Mutating an antibody Fv against a Lactiplantibacillus plantarum transcription regulator

The target, from a transcription regulator of a multidrug-efflux transporter: MTTDFSIGQLAQLFDIPVATLRYYDEIGLLTPARVNPHSHYRYYGTPQFERLSTIKYLRALGLPLATIADFLRPVNCPS

The starting Fv: VH: QVQLQQWGAGLLKPSETLSLTCGVYGESSSDLEISWVRQPPGKRLEWIGEIDDEGYTYYHPSLKSRVTISLDMSKNQFSLNLTSVTAADTAVYFCARLGDYRSSDRAPWGQGTLVTVSS VL: DIQMTQSPSFVSASVGDRVTITCRASQGDIYSVAWYQQKPGKAPKLVIYATSKLQSGVPSRFSGSGSGTEFTLTISSLQPEDFATYYCQHDFDLVSFGQGTKLEIK

Structure prediction before any mutation:
């Protein structure tokens, strides 16, 4: 199915560098929905678009990523 | 595994266009994202921009008006064009894959090309 | 704009010494850095990525640590092949490199 977006497609859609999206994955702020286990290529799904839009909006307001990460932390995430 | 080799003209006059090519060799089943980075003599490394294997690009804002990075998919070759060069563009230019949290063994750099802009 | 400033700019050391190089961010946030080694006339070589992870093929005498605004590269017992210039790098919004630290033999 083509509901998955490559990291490049997501980057272009949101006008964000691929390097920035890889960085968001590295720090756990926005992790890919699927990672190819052989090539390690990152794919994102449409459910993640609201989270990325929120990150972009809060960044435009001048908030540091650390603050944004705290704000977006899941509230009821069972272990 | 993945190896990068680069070529292009190294001597330019002001106002000319810098044009370099980076060929990608080795295993072809992986994602290919290439950055171009330059280093003026005795100065720090400066990131120019990036392109992925689907042709999506992002450029450093200070160079965006003059830079084009492109992909020839049939040859696995990436190109850098920088228009309207001045002496400030004199540098060694590298194509590179930068480090990635998920792909640590895939950070090759090209051998570098000295580009000199003289008047 | 996040600036990364390295210190010291220059280190003179002997084989066997422990050397620490520091990279500071201009303001607080969650950062992750990479460290590169560059010898004259050569391309940079990745040593540490994701702050503390050792790149494949790099000797274990290299280590990285840090958080917040301060990150370090440490070489626990300097070898002759370690004399080079070292750069920190981040890719927060844009890829950016520190100004470099030149490590020379005393």
């Amino acid at each position: 199915m083509t509901t998955d977006f490559s990291i490049g497609q997501l980057a272009q859609l949101f006008d964000i560098p691929v390097a920035t999206l890889r960085y968001y994955d590295e720090i756990g702020l926005l992790t890919p929905a699927r990672v190819n286990p052989h090539s390690h290529y990152r794919y994102y799904g449409t459910p993640q678009f609201e989270r990325l839009s929120t990150i972009k909006y809060l960044r435009a307001l001048g908030l540091p990523l650390a603050t944004i990460a705290d704000f977006l932390r899941p509230v009821n995430c069972p272990s | 595994q993945v190896q990068l080799q680069q070529w292009g003209a190294g001597l330019l006059k002001p106002s000319e266009t810098l044009s370099l090519t980076c060929g990608v060799y080795g295993e072809s089943s992986s994602d290919l994202e290439i950055s171009w980075v330059r280093q003026p003599p005795g100065k720090r490394l400066e990131w120019i921009g990036e392109i992925d294997d689907e042709g999506y690009t992002y450029y450093h804002p200070s160079l965006k008006s003059r830079v084009t990075i492109s992909l020839d998919m049939s040859k696995n070759q990436f190109s850098l064009n920088l228009t309207s060069v001045t002496a400030a563009d004199t540098a060694v230019y590298f194509c590179a894959r930068l480090g990635d949290y998920r792909s640590s063994d895939r950070a090759p750099w090209g051998q570098g090309t000295l580009v000199t802009v003289s008047s | 704009d996040i600036q990364m400033t390295q210190s010291p700019s220059f280190v003179s050391a002997s084989v066997g010494d422990r050397v620490t190089i520091t990279c500071r961010a201009s303001q607080g946030d969650i950062y992750s850095v990479a460290w590169y080694q560059q010898k004259p006339g050569k391309a940079p070589k990745l040593v540490i990525y994701a702050t503390s992870k050792l790149q494949s093929g790099v000797p274990s005498r290299f280590s990285g640590s840090g958080s917040g605004t301060e990150f370090t590269l440490t070489i626990s017992s300097l070898q002759p092949e370690d004399f080079a210039t070292y750069y920190c790098q981040h890719d927060f919004d844009l890829v950016s490199f520190g100004q470099g630290t030149k490590l020379e033999i005393k």

The site spanned helical residues including Gln12, Val18 to Thr20, Arg22, Tyr23 and Arg59, a strand carrying Tyr41 and Arg42, and nearby loops. Binder residues are labelled VH or VL and numbered sequentially along each chain, while unlabelled residues are the target's. All structures and binding changes here were computed, not measured.

Trial 1. Threonine in place of VH Arg102 was predicted to bind worse than the starting design. The arginine had packed against Asp25, Val35 and Arg42 and formed a salt bridge with Asp25. Threonine has neither that reach nor that charge, a plausible cause, though the variant could not be placed reliably.

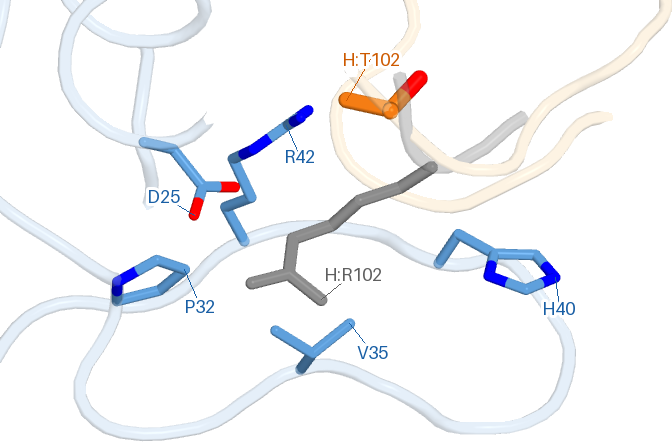
Threonine in place of VH Arg102, overlaid on the earlier pose near Asp25, Val35 and Arg42, with the old side chain gray, the new orange and target residues blue. Each close-up shows one of several predicted models, with close polar atoms joined by dashes; some don't hold up in repeat predictions, and the text doesn't count them.

Trial 2. Glycine in place of VH Ser30 greatly improved predicted binding and became the current lead. Serine had only grazed Ser39, and glycine grazed Ser39 and Tyr41. Such faint contacts don't explain the gain, though extra backbone freedom may have helped CDR-H1 settle.

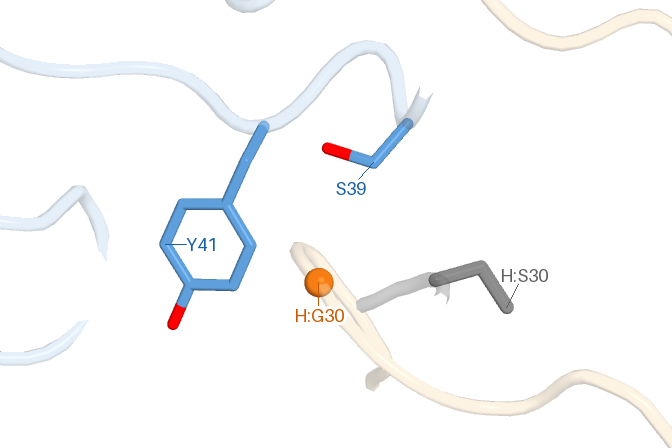
Glycine in place of VH Ser30, with Ser39 and Tyr41.

Trial 3. With proline in place of VH Tyr58, the model badly underperformed the current lead. Tyrosine had rested against Ile16 and Pro17. No dependable pose emerged, but proline's constrained backbone and missing amide hydrogen could have distorted CDR-H2.

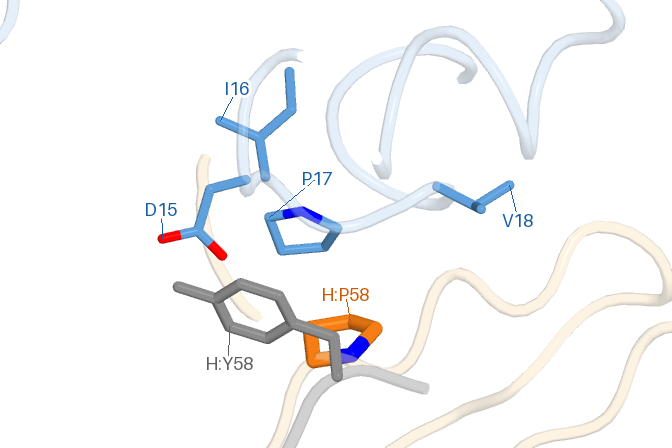
Proline in place of VH Tyr58, overlaid on the earlier pose near Ile16 and Pro17.

Trial 4. With glutamate in place of VH Asp31, isoleucine in place of VH Tyr58 and serine in place of VL Asp91, predicted affinity fell sharply. Glutamate kept the Arg42 salt bridge and added one to Arg22. Isoleucine extended its packing to Asp15, and serine added contacts with Ala19 and Thr20. These apparent gains left the drop unexplained.

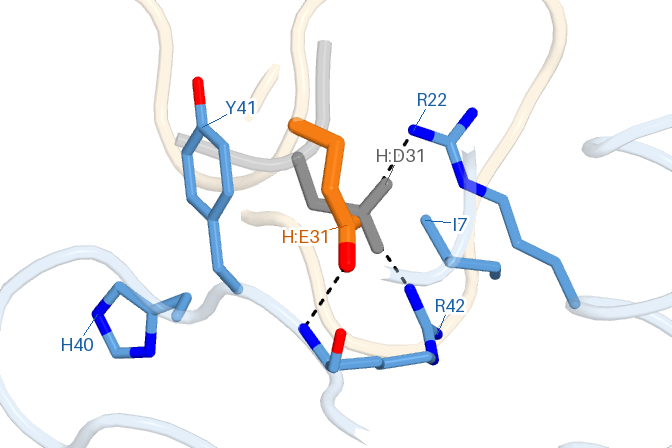
Glutamate in place of VH Asp31, with Ile7, Arg22, Tyr41 and Arg42.

Trial 5. With only glutamate in place of VH Asp31 and isoleucine in place of VH Tyr58, modelled association was favored over the current lead. Both were carried forward, and the comparison implicated the VL serine in trial 4. The longer acid bridged Arg22 and Arg42, while isoleucine packed on Ala11, Asp15 and Ile16. The pose shifted, bringing hydrogen bonds from VH Tyr56 to Gln9 and VH Thr57 to Gln12. Neither mutation could be credited alone.

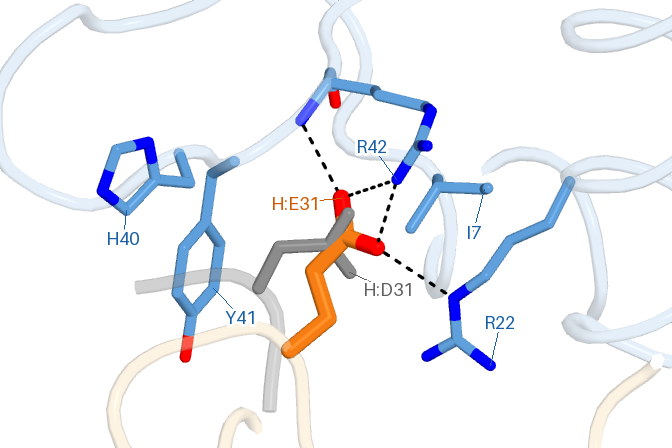
Glutamate in place of VH Asp31, with Arg22, His40, Tyr41 and Arg42.

Trial 6. Tryptophan in place of VH Ile58 was computed to be strongly destabilizing for binding. The pose was too uncertain to read, but the bulky indole may not have fitted where isoleucine met Ala11, Asp15 and Ile16.

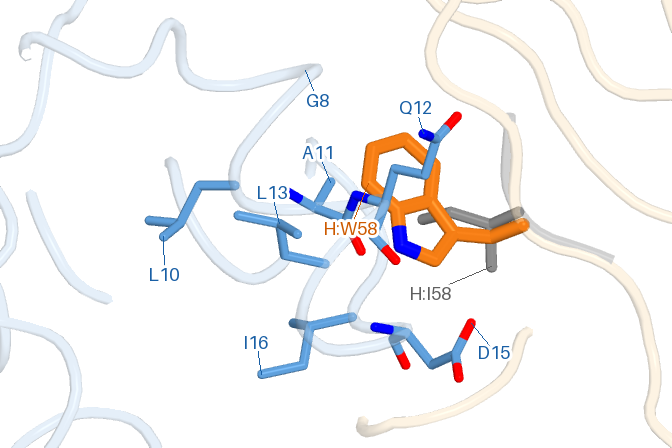
Tryptophan in place of VH Ile58, overlaid on the earlier pose near Ala11, Asp15 and Ile16.

Trial 7. Glycine in place of VH Glu33 came out far worse than the current lead in predicted binding. Glutamate had packed on Val18 and paired with Arg22, whereas glycine made no lasting contact. Losing both the packing and the charge pair probably accounted for it.

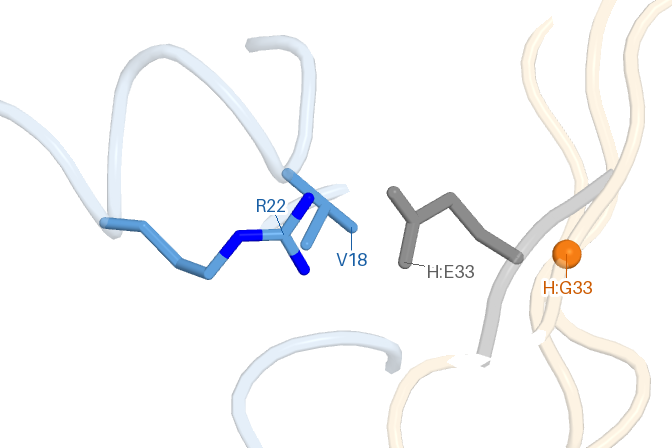
Glycine in place of VH Glu33, with Val18 and Arg22.

Trial 8. Lysine in place of VL Phe92 worsened predicted binding. Both side chains packed against Arg59, but lysine brought a positive charge beside it, so repulsion was a likely cause.

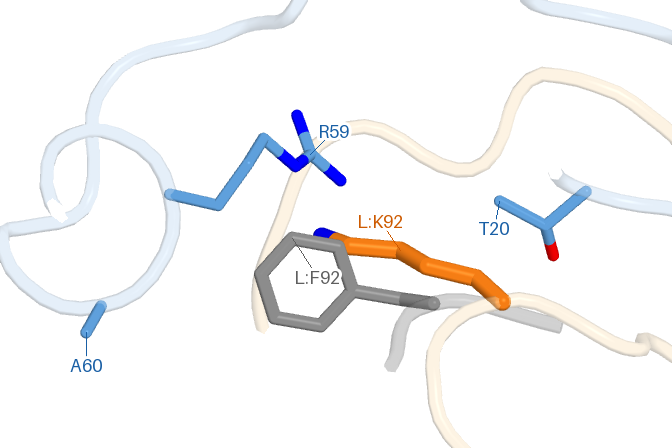
Lysine in place of VL Phe92, with Thr20, Arg59 and Ala60.

Trial 9. With leucine in place of VL Tyr31, the model performed about like the current lead, and the mutation was not kept. Leucine preserved the packing on Tyr23 and Leu65, suggesting that a nonaromatic hydrophobe sufficed here.

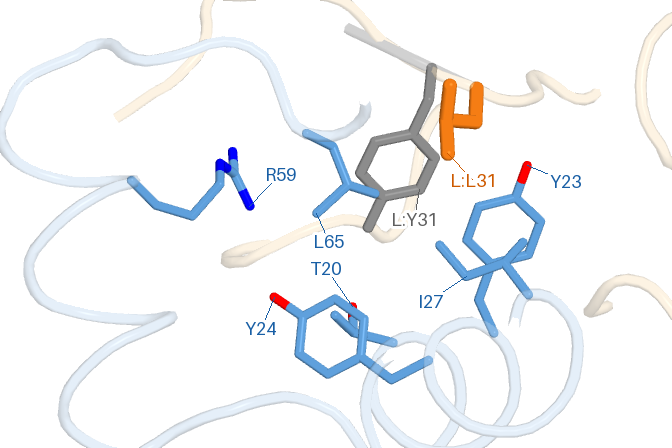
Leucine in place of VL Tyr31, with Tyr23, Arg59 and Leu65.

Trial 10. With aspartate in place of VH Ser29, aspartate in place of VH Glu31 and tryptophan in place of VH Tyr101, expected affinity fell. VH Asp29 lost a faint contact with His40. VH Asp31 still paired with Arg22 but let go of Ile7, Tyr41 and Arg42. Tryptophan kept tyrosine's packing on Arg22, Tyr23 and Glu26, while its hydrogen bond moved from the backbone of Arg22 to that of Ala19. The shortened acid was a reasonable suspect, but was not isolated.

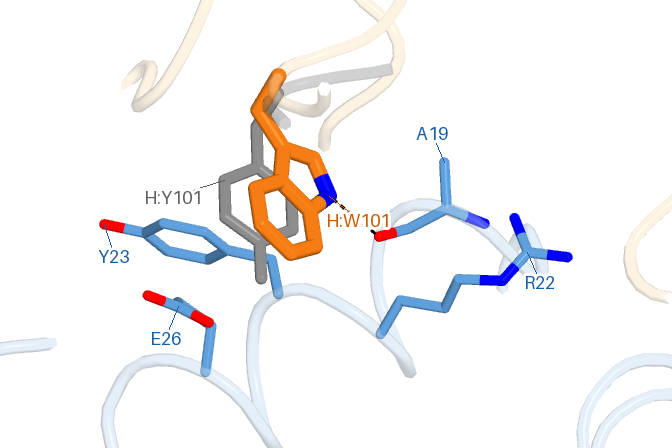
Tryptophan in place of VH Tyr101, with Ala19, Arg22, Tyr23 and Glu26.

Trial 11. For asparagine in place of VL Leu94, predicted association was favored, making this the current lead. Leucine had brushed Asp15 and Pro17, and asparagine brushed only Pro17. The benefit may have been indirect, since VH Arg102 gained a salt bridge to Glu26 and VL Phe92 gained packing on Tyr24 and Leu65.

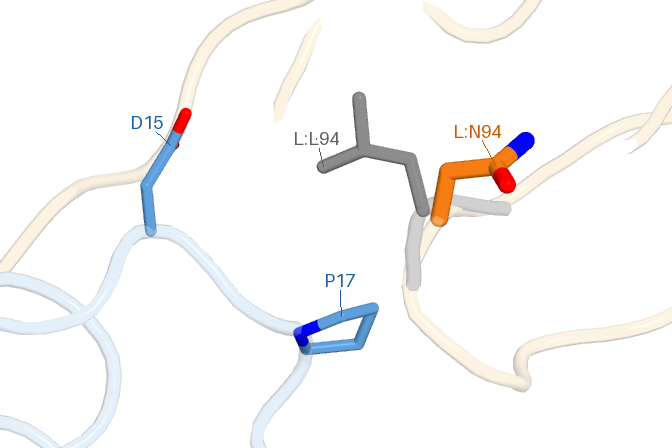
Asparagine in place of VL Leu94, with Asp15 and Pro17.

Trial 12. Serine in place of VL Asp91, on its own, strongly destabilized the modelled binding. Serine retained the Ala19 packing and the backbone hydrogen bond to Thr20, and added Tyr23, so local contacts didn't explain it. Farther away, VH Asp53 and VH Glu54 lost their packing on Tyr41. The aspartate may have helped set the overall fit.

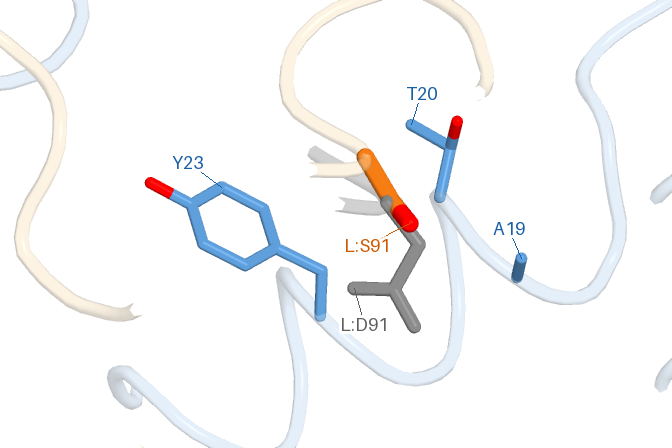
Serine in place of VL Asp91, with the old binder overlaid on the new pose near Ala19, Thr20 and Tyr23.

Trial 13. Leucine in place of VL Tyr31 together with serine in place of VL Asp91 was predicted to be far worse than the current lead. The pose shifted, with leucine packing on Ile27 and Ala66 instead of Tyr23, and serine trading Ala19 and Thr20 for Tyr23. VH hydrogen bonds to Gln9 and Gln12 were lost. Trials 9 and 12 pointed to the serine as the likelier cause.

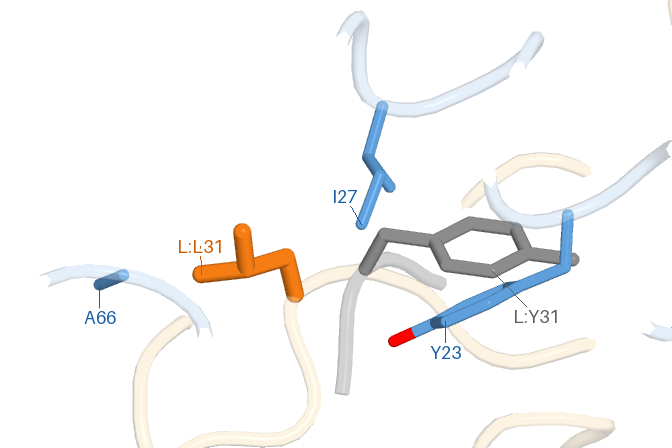
Leucine in place of VL Tyr31, with the old binder overlaid on the new pose near Tyr23, Ile27 and Ala66.

Trial 14. Phenylalanine in place of VH Leu32, serine in place of VH Asp52 and isoleucine in place of VL Phe92 together improved predicted binding and were carried forward. The VH positions stayed peripheral, skimming Arg22 and Gly8 respectively. Isoleucine packed on Thr20 and Tyr23, giving up Tyr24, Arg59 and Leu65, while VL Asp93 gained packing on Arg59. Which mutation helped remained unresolved.

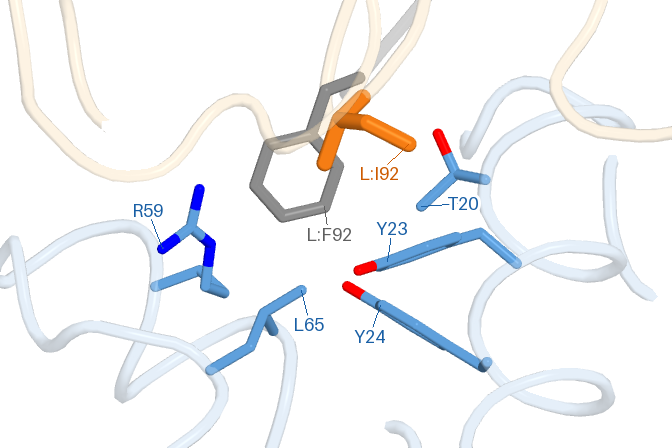
Isoleucine in place of VL Phe92, with Thr20, Tyr23, Tyr24, Arg59 and Leu65.

Trial 15. With glycine in place of VH Ser52 and glutamate in place of VH Asp53, the model fell far short of the current lead. Glycine lost the faint Gly8 contact. Aspartate had packed on and hydrogen bonded to Tyr41, which glutamate scarcely reached. Either a poorly placed longer acid or a loosened loop could have been responsible.

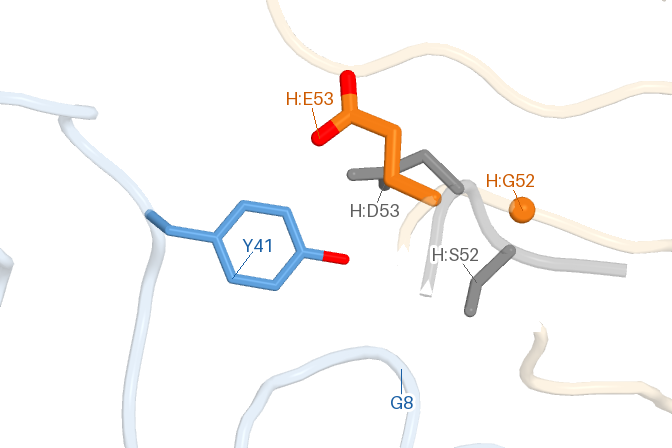
Glycine in place of VH Ser52 and glutamate in place of VH Asp53, with Gly8 and Tyr41.

The best design came from trial 14 and was predicted to bind far better than the start. It carried VH Gly30, VH Glu31, VH Phe32, VH Ser52, VH Ile58, VL Ile92 and VL Asn94.

Final sequence: VH: QVQLQQWGAGLLKPSETLSLTCGVYGESSGEFEISWVRQPPGKRLEWIGEISDEGYTIYHPSLKSRVTISLDMSKNQFSLNLTSVTAADTAVYFCARLGDYRSSDRAPWGQGTLVTVSS VL: DIQMTQSPSFVSASVGDRVTITCRASQGDIYSVAWYQQKPGKAPKLVIYATSKLQSGVPSRFSGSGSGTEFTLTISSLQPEDFATYYCQHDIDNVSFGQGTKLEIK

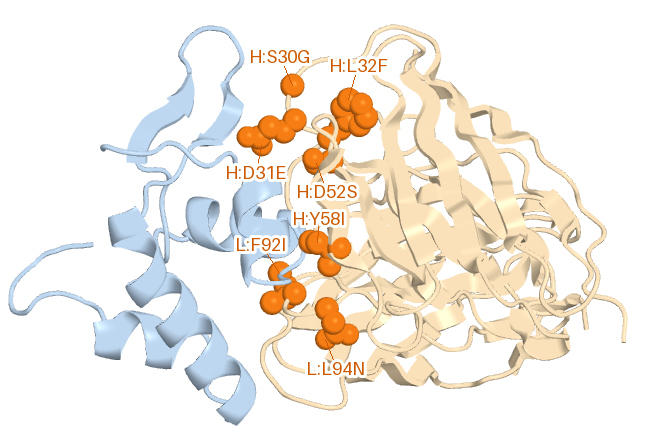
The final complex, with the target pale blue, the binder pale orange and side chains that differ from the start as orange spheres.

The predictions favored acids facing the target's arginines: VH Glu31 spanning Arg22 and Arg42, VH Glu33 and VH Asp100 at Arg22, and VL Asp93 at Arg59. The best model also held Tyr41 with the short VH Asp53, and Gln9 and Gln12 through hydrogen bonds from VH Tyr56 and VH Thr57. Hydrophobic side chains covered Tyr23 from VH 101, VL 31 and VL 92, and isoleucine suited VH 58 near Ala11 and Pro17. Glycine at VH 30, aspartate at VL 91 and asparagine at VL 94 were favored for reasons their own contacts left unclear.

The predictions disfavored proline or tryptophan at VH 58, glycine at VH 33, threonine for VH Arg102, a positive charge at VL 92 beside Arg59, and serine at VL 91, however good its local contacts looked.